An arginine projects from a loop of the propanediol utilization protein of Rhodobacterales, in a site that also offers exposed backbone and hydrophobic side chains. A 63-residue minibinder is modelled against this site. All structures and effects on binding described here come from computation, and none from measurement.

Target sequence: MTHVTVCGHFGEWIQGRLGPSGPVALITLACSAMRVTAPSEDALPFTADQLKRFAADLELDSVTGATRNFALGIGAGGSTATLVAAARAAGYDGTPERLAKSCIAIEGATDPLMFDAPDQHLWASRSGKVIRPMPAPPRAAILGGLWGAPQSTDARDDAFDDVTDLAEAWADATTARDLPRVAALASESARRCTARRGPPDPMADLAHDLGALGMVRAHTGSARGLIFAPGTIPPHGPAALQEAGLKTVLSFETGRA

Starting binder sequence: MTKEEKVEELLKFMEEHGLEYGSMSETEADRKANNLIEAYQNGAISDEEFDKKFEKIKEEKRR

Predicted complex (target, then binder):
Amino acid sequence: MTHVTVCGHFGEWIQGRLGPSGPVALITLACSAMRVTAPSEDALPFTADQLKRFAADLELDSVTGATRNFALGIGAGGSTATLVAAARAAGYDGTPERLAKSCIAIEGATDPLMFDAPDQHLWASRSGKVIRPMPAPPRAAILGGLWGAPQSTDARDDAFDDVTDLAEAWADATTARDLPRVAALASESARRCTARRGPPDPMADLAHDLGALGMVRAHTGSARGLIFAPGTIPPHGPAALQEAGLKTVLSFETGRA
Amino acid sequence: MTKEEKVEELLKFMEEHGLEYGSMSETEADRKANNLIEAYQNGAISDEEFDKKFEKIKEEKRR
């Protein structure tokens, strides 16, 4: 029996669609503070029928239980990370692409958390395909929190803005290791998402007041974050987020040097 | 009692005992309570199984 850990995410760097008729796509913000471990005695939040089909798809007799250090519905990849951890602890050793398709069969849309470097893909979450590889984002510090109640992802949600321009610019910005530019792209993706689908949040004002390079958000869930260069989160930053109404304020590092 | 009413009872219990729904689950009690709501809302467990697990959580908080 092998113990596994699968990390989640904290919203997305980029989220939208690629053209007016193109696929829903994202670039994940990796977050090692969000963890799922397996095997566990904790039951999975899926029906017995769902788990039976999932195991059969992967040629497993069964999957294991798993435990999370975070709630579902916050935009941290709990559903996907749970399925990945449960399958791998049960002995799944196939490709991440196959695992992603089996996750989609249960979830309708899945995160790229079955990949070793989930933040290095322009990812089609509803088809389980890497549209193109991307360079790793540069190192960043994220000051984050949760805005509002948890919400489940709806795979039929079409409230996505076109982000083709942002995705194209992302490749150049990450190749150049240009964190301010990366943060500006992420901020514009978050702004488009909030303008189209809400809810209103204090993140743009907080970014300005705290001198953040930019902001990120989950598409559906409650995760919100501010982007800083490593070691530059202001000491009063966590309190400012709490005073603005964010819960579960945390900080973490993401990306690569 | 409806599923919604059962979840509301657990949420009220959580509030009364300093447990938090929809956040980081730093303690075993938080994890169990959050998992129970999530599993029940997703159809992973029956009404009867929910009731049994909720009683177990109550017992563990009494110590």

The arginine, target R68, initially forms a salt bridge with E38 and a hydrogen bond with N35, both in the binder's second helix. Binder loop residues S23 and S25 pair with the backbone of target A71 and N69, respectively, while binder A44 rests against target P45 and F46. Each design is compared with the working design, the best so far.

## Design 1: positions 17 and 39

H17→N + A39→V ranks higher than the start and becomes the working design. In the second helix, alanine 39 only grazes target P45, whereas valine packs against both A43 and P45, although binder M24 loses contact with target N69. Position 17, in the first helix, has no lasting target contact in either form. Improved packing by valine is a plausible cause, but the mutations are not tested separately.

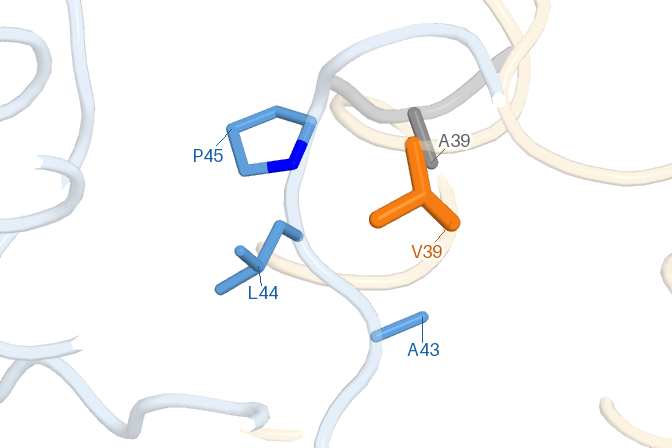
A39→V beside target A43, L44 and P45, with the old side chain gray, the new one orange and target residues blue. Throughout, dashed lines are the polar contacts of just the one model drawn; some don't hold up in repeat predictions, and the text doesn't count them.

## Design 2: position 35

N35→D ranks far lower and is discarded. The asparagine, in the second helix, now only brushes target A43 and R68, while aspartate forms a salt bridge with R68. That gain does not explain the loss. Possibly another negative charge is costly so near binder E38, which already pairs with this arginine.

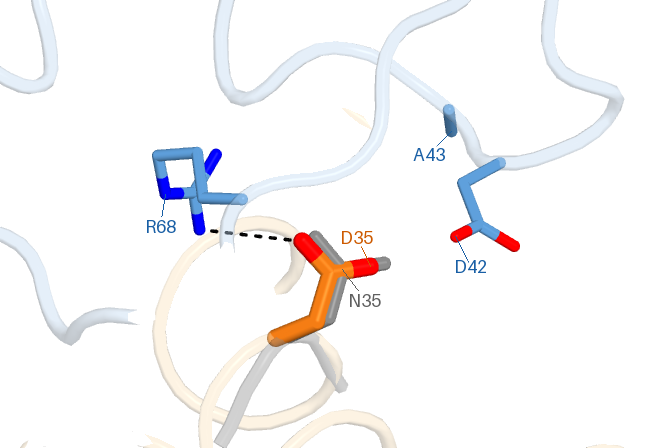
N35→D with target D42, A43 and R68.

## Design 3: positions 38 and 39

With E38→S + V39→S, the binder ranks much lower, so the working design stands. Serine 38 still touches target L72 but loses the salt bridge to R68 and the hydrogen bond to the L72 backbone. Serine 39 gives up valine's packing on target A43 and P45. Either loss could matter, and a restored hydrogen bond from binder N35 to target R68 does not compensate.

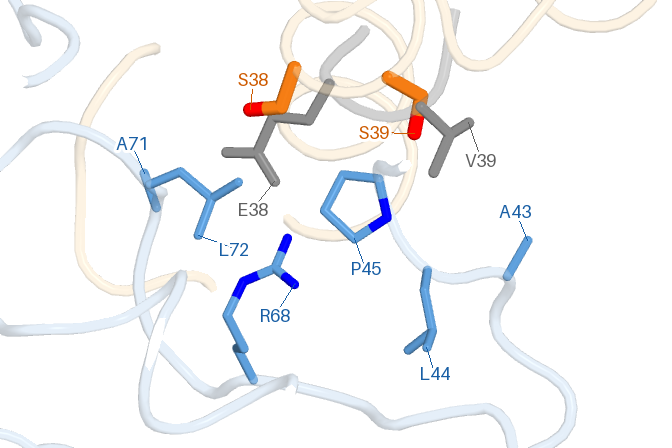
E38→S + V39→S with target A43, P45, R68 and L72.

## Design 4: positions 31 and 44

R31→F + A44→D is rejected, ranking far lower. In the working design, helical R31 forms a salt bridge with target D42 and lies against T67, while loop residue A44 meets target P45 and F46. The variant cannot be placed reliably, so its contacts are unknown. Removing the salt bridge and bringing charge to a nonpolar patch are both possible causes.

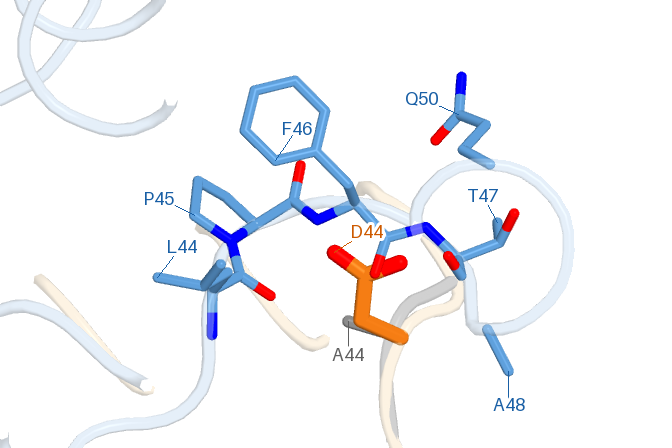
A44→D near target P45, F46 and T47, with the variant superimposed on the earlier design's pose.

## Design 5: position 39

V39→Y leaves the rank essentially unchanged, and valine stays. Tyrosine keeps the packing against target A43 and P45, adds L44 and hydrogen-bonds to the A43 backbone. Elsewhere, binder M24 and N35 regain contacts while R31 loses target T67. The position evidently accommodates a large ring, with no net predicted benefit.

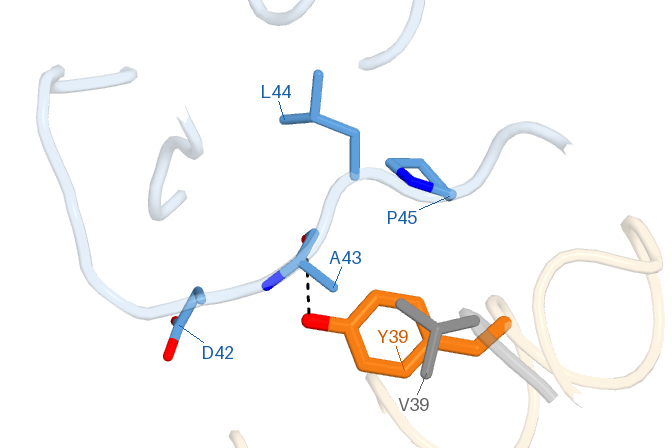
V39→Y beside target D42, A43, L44 and P45.

## Design 6: position 24

M24→N ranks far lower, and methionine is retained. Both side chains reach from the binder loop to target M34 and T248, so the contact partners alone offer no explanation. A polar amide probably suits these surroundings less well than a flexible, hydrophobic methionine.

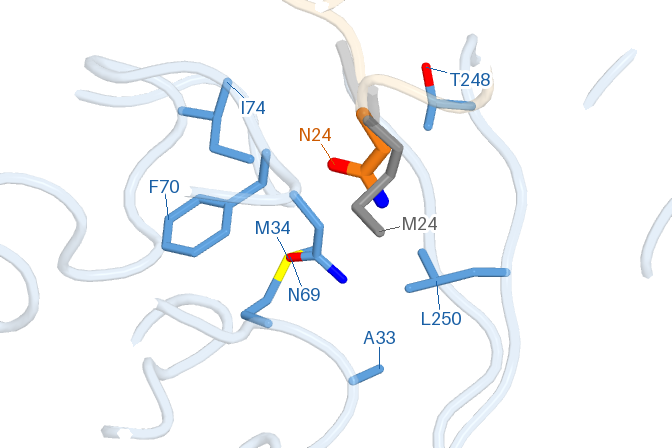
M24→N among target M34, F70, I74, T248 and L250.

## Design 7: position 25

S25→L ranks higher and joins the working design. Serine at this loop position touches target N69 and pairs with its backbone. Leucine lacks that hydrogen bond but spreads across N69, F70 and A71. The broader nonpolar contact appears to outweigh both the missing bond and the separation of binder R31 from target T67.

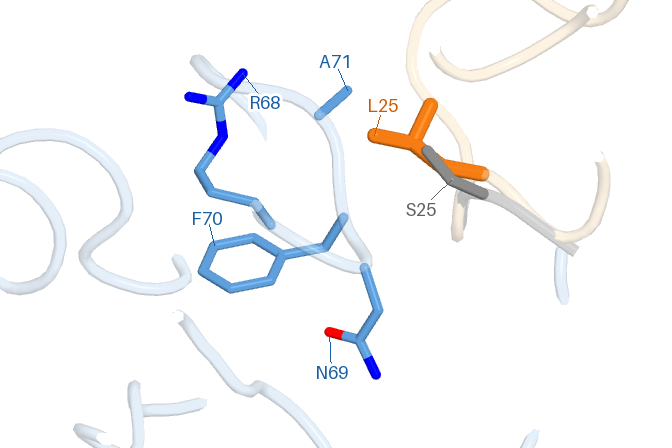
S25→L alongside target R68, N69, F70 and A71.

## Design 8: glutamine at position 20

E20→Q ranks about level with the working design and is not adopted. The loop glutamate only skims target K247 and T248, and glutamine makes no persistent contact. The negative charge seems to contribute little, despite the nearby lysine.

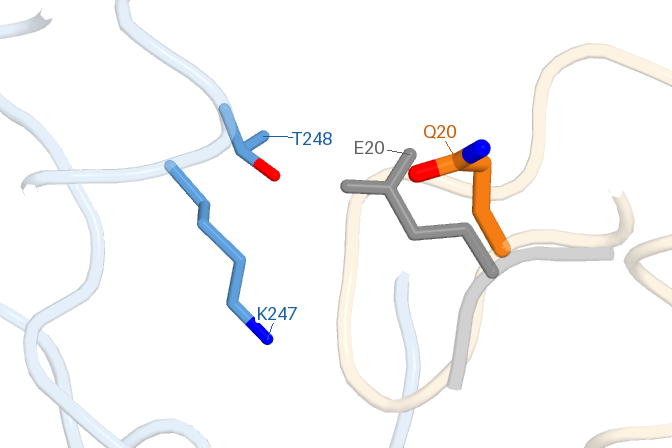
E20→Q near target K247 and T248.

## Design 9: leucine at position 20

The rank hardly moves with E20→L, so glutamate remains. Leucine loses even the faint contact with target K247 and T248. Elsewhere, binder S23 gains packing on target T248 and binder N35 bonds to the target A43 backbone, while binder R31 and A44 lose their links to target D42 and P45. These shifts may cancel.

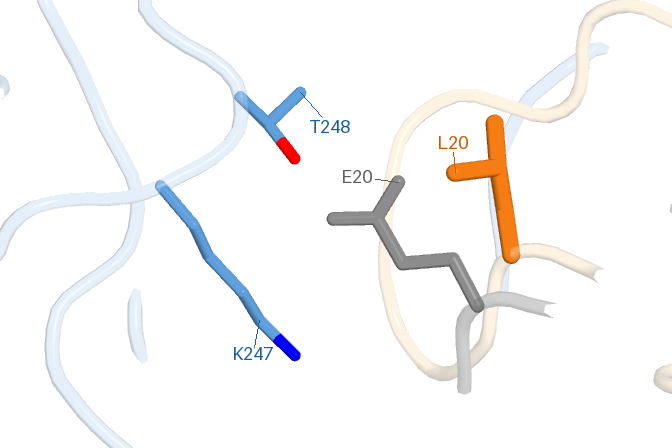
E20→L near target K247 and T248.

## Design 10: positions 23 and 44

S23→H + A44→G ranks about the same and is not carried forward. Histidine preserves the backbone pairing with target A71, packs against L146, K247 and T248, and hydrogen-bonds to T248. Glycine surrenders alanine's packing, and binder V39 and N42 lose interactions with target P45. A gain in one loop may offset a loss in the other, though neither is isolated.

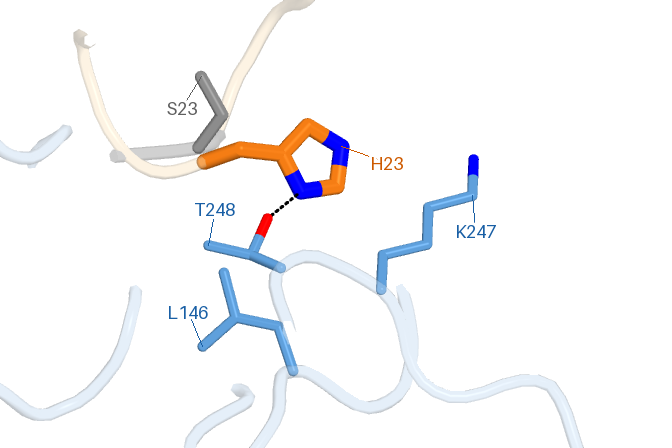
S23→H with target L146, K247 and T248.

## Design 11: histidine at position 20

E20→H ranks neither appreciably higher nor lower, leaving the working design unchanged. Histidine finds no stable partner where glutamate grazes target K247 and T248, and binder A44 slips from target P45. Taken together, the substitutions suggest that position 20 is peripheral.

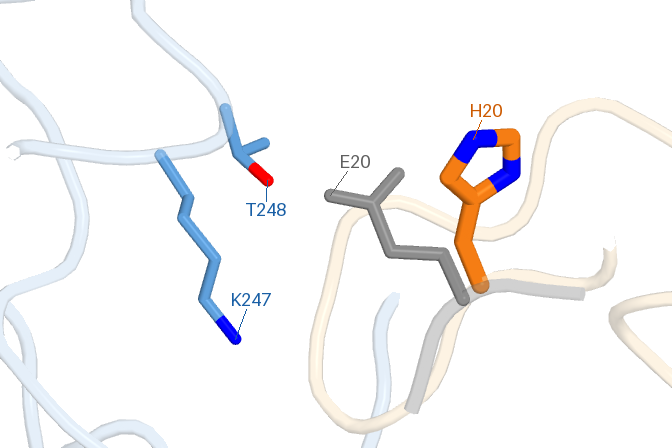
E20→H near target K247 and T248.

## Design 12: position 44

A44→M ranks much lower and is dropped. Methionine keeps alanine's contacts with target P45 and F46 and extends to T47. However, binder N42 loses its packing and hydrogen bond to target P45, and binder V39 leaves target A43. The longer side chain may push the adjoining helix out of position.

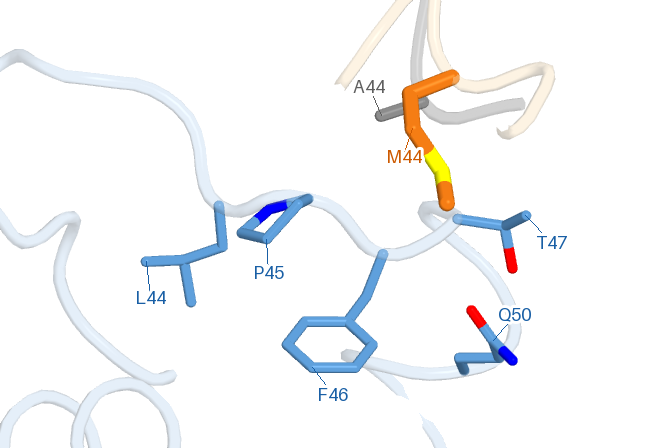
A44→M beside target P45, F46 and T47.

## Design 13: position 26

E26→L ranks higher and is carried forward. Glutamate has no lasting target contact, whereas leucine pairs with the backbone of target N69 and packs against N69 and F70. Binder L25 relinquishes its packing there, but binder M24 now reaches target F10 and I74, and binder S23 hydrogen-bonds to target T248. The loop seems to resettle, seating its methionine more deeply.

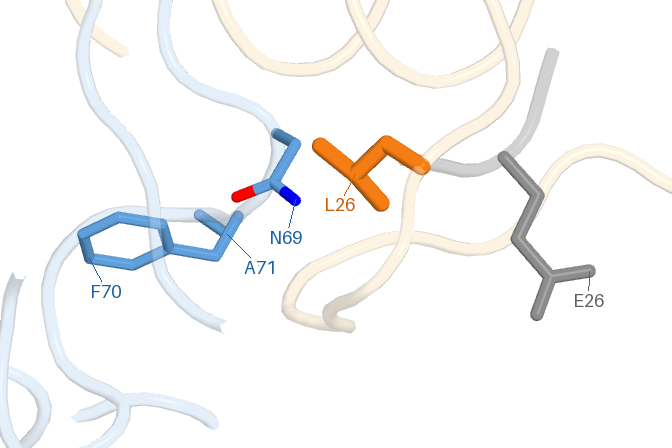
E26→L with target N69, F70 and A71.

## Design 14: positions 26 and 38

Combining L26→S + E38→R gives a far lower rank, and neither mutation is kept. Serine loses leucine's hold on target N69 and F70, and the recent gains at binder S23 and M24 disappear. Arginine retains the contacts with target L72 and adds a hydrogen bond to S152, but replaces the salt bridge to R68 with a potentially repulsive charge. Both mutations may contribute.

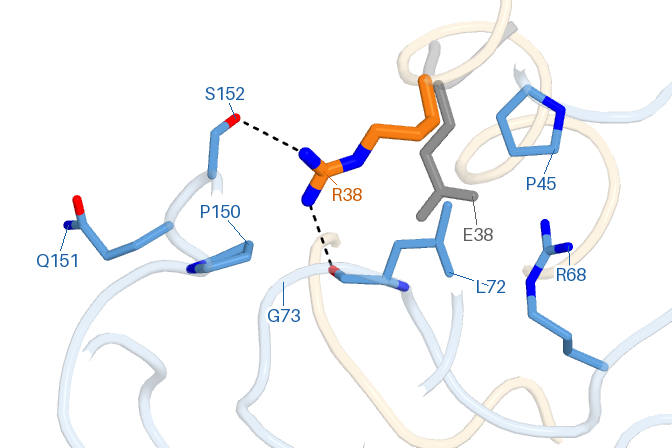
E38→R with target R68, L72 and S152.

## Design 15: positions 23 and 38

S23→L + E38→R also ranks far lower and is set aside. Leucine keeps the backbone pairing with target A71 and trades the T248 hydrogen bond for packing on M34, I74, L146, T248 and L250. Meanwhile, binder M24 loses target F10 and I74, and binder Y21 loses target P150, suggesting competition for space. Arginine again forfeits the salt bridge to target R68, so the decline cannot be assigned to either mutation alone.

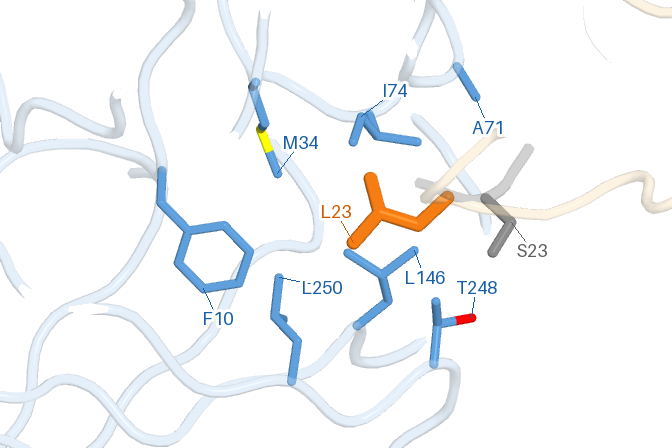
S23→L among target M34, I74, L146, T248 and L250.

## What the predictions favor

The best overall is design 13, which carries H17→N + S25→L + E26→L + A39→V and ranks far higher than the start, with a confidently predicted interface.

Final binder sequence: MTKEEKVEELLKFMEENGLEYGSMLLTEADRKANNLIEVYQNGAISDEEFDKKFEKIKEEKRR

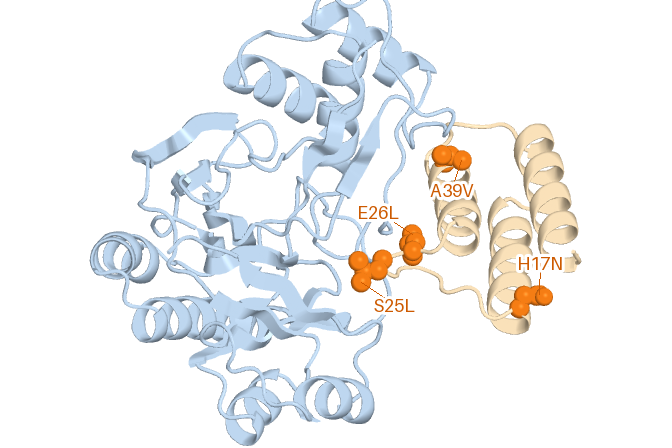
The final complex, with the target pale blue, the binder pale orange and side chains that differ from the start as orange spheres.

The predictions favor a binder loop that combines backbone pairing with hydrophobic packing. In the final model, binder S23 pairs with target A71, and binder L25 and L26 with target N69. Leucine is preferred to the original polar residues at 25 and 26. Binder M24 occupies a largely nonpolar pocket that includes target F10, M34, F70, I74, L146 and L250, and asparagine is a poor substitute.

Along the binder's second helix, the favored arrangement has acidic E38 facing target R68 and basic R31 facing target D42, although both are tested only in combined mutations. Around target P45, it has valine or tyrosine at binder position 39, a hydrogen-bonding asparagine at 42 and a small alanine at 44. Binder position 20 tolerates varied side chains.

The predictions argue against aspartate at 35, bulk at 44 and, less directly, serine or arginine at 38. Added contacts do not by themselves improve predicted binding, particularly when neighboring residues lose theirs.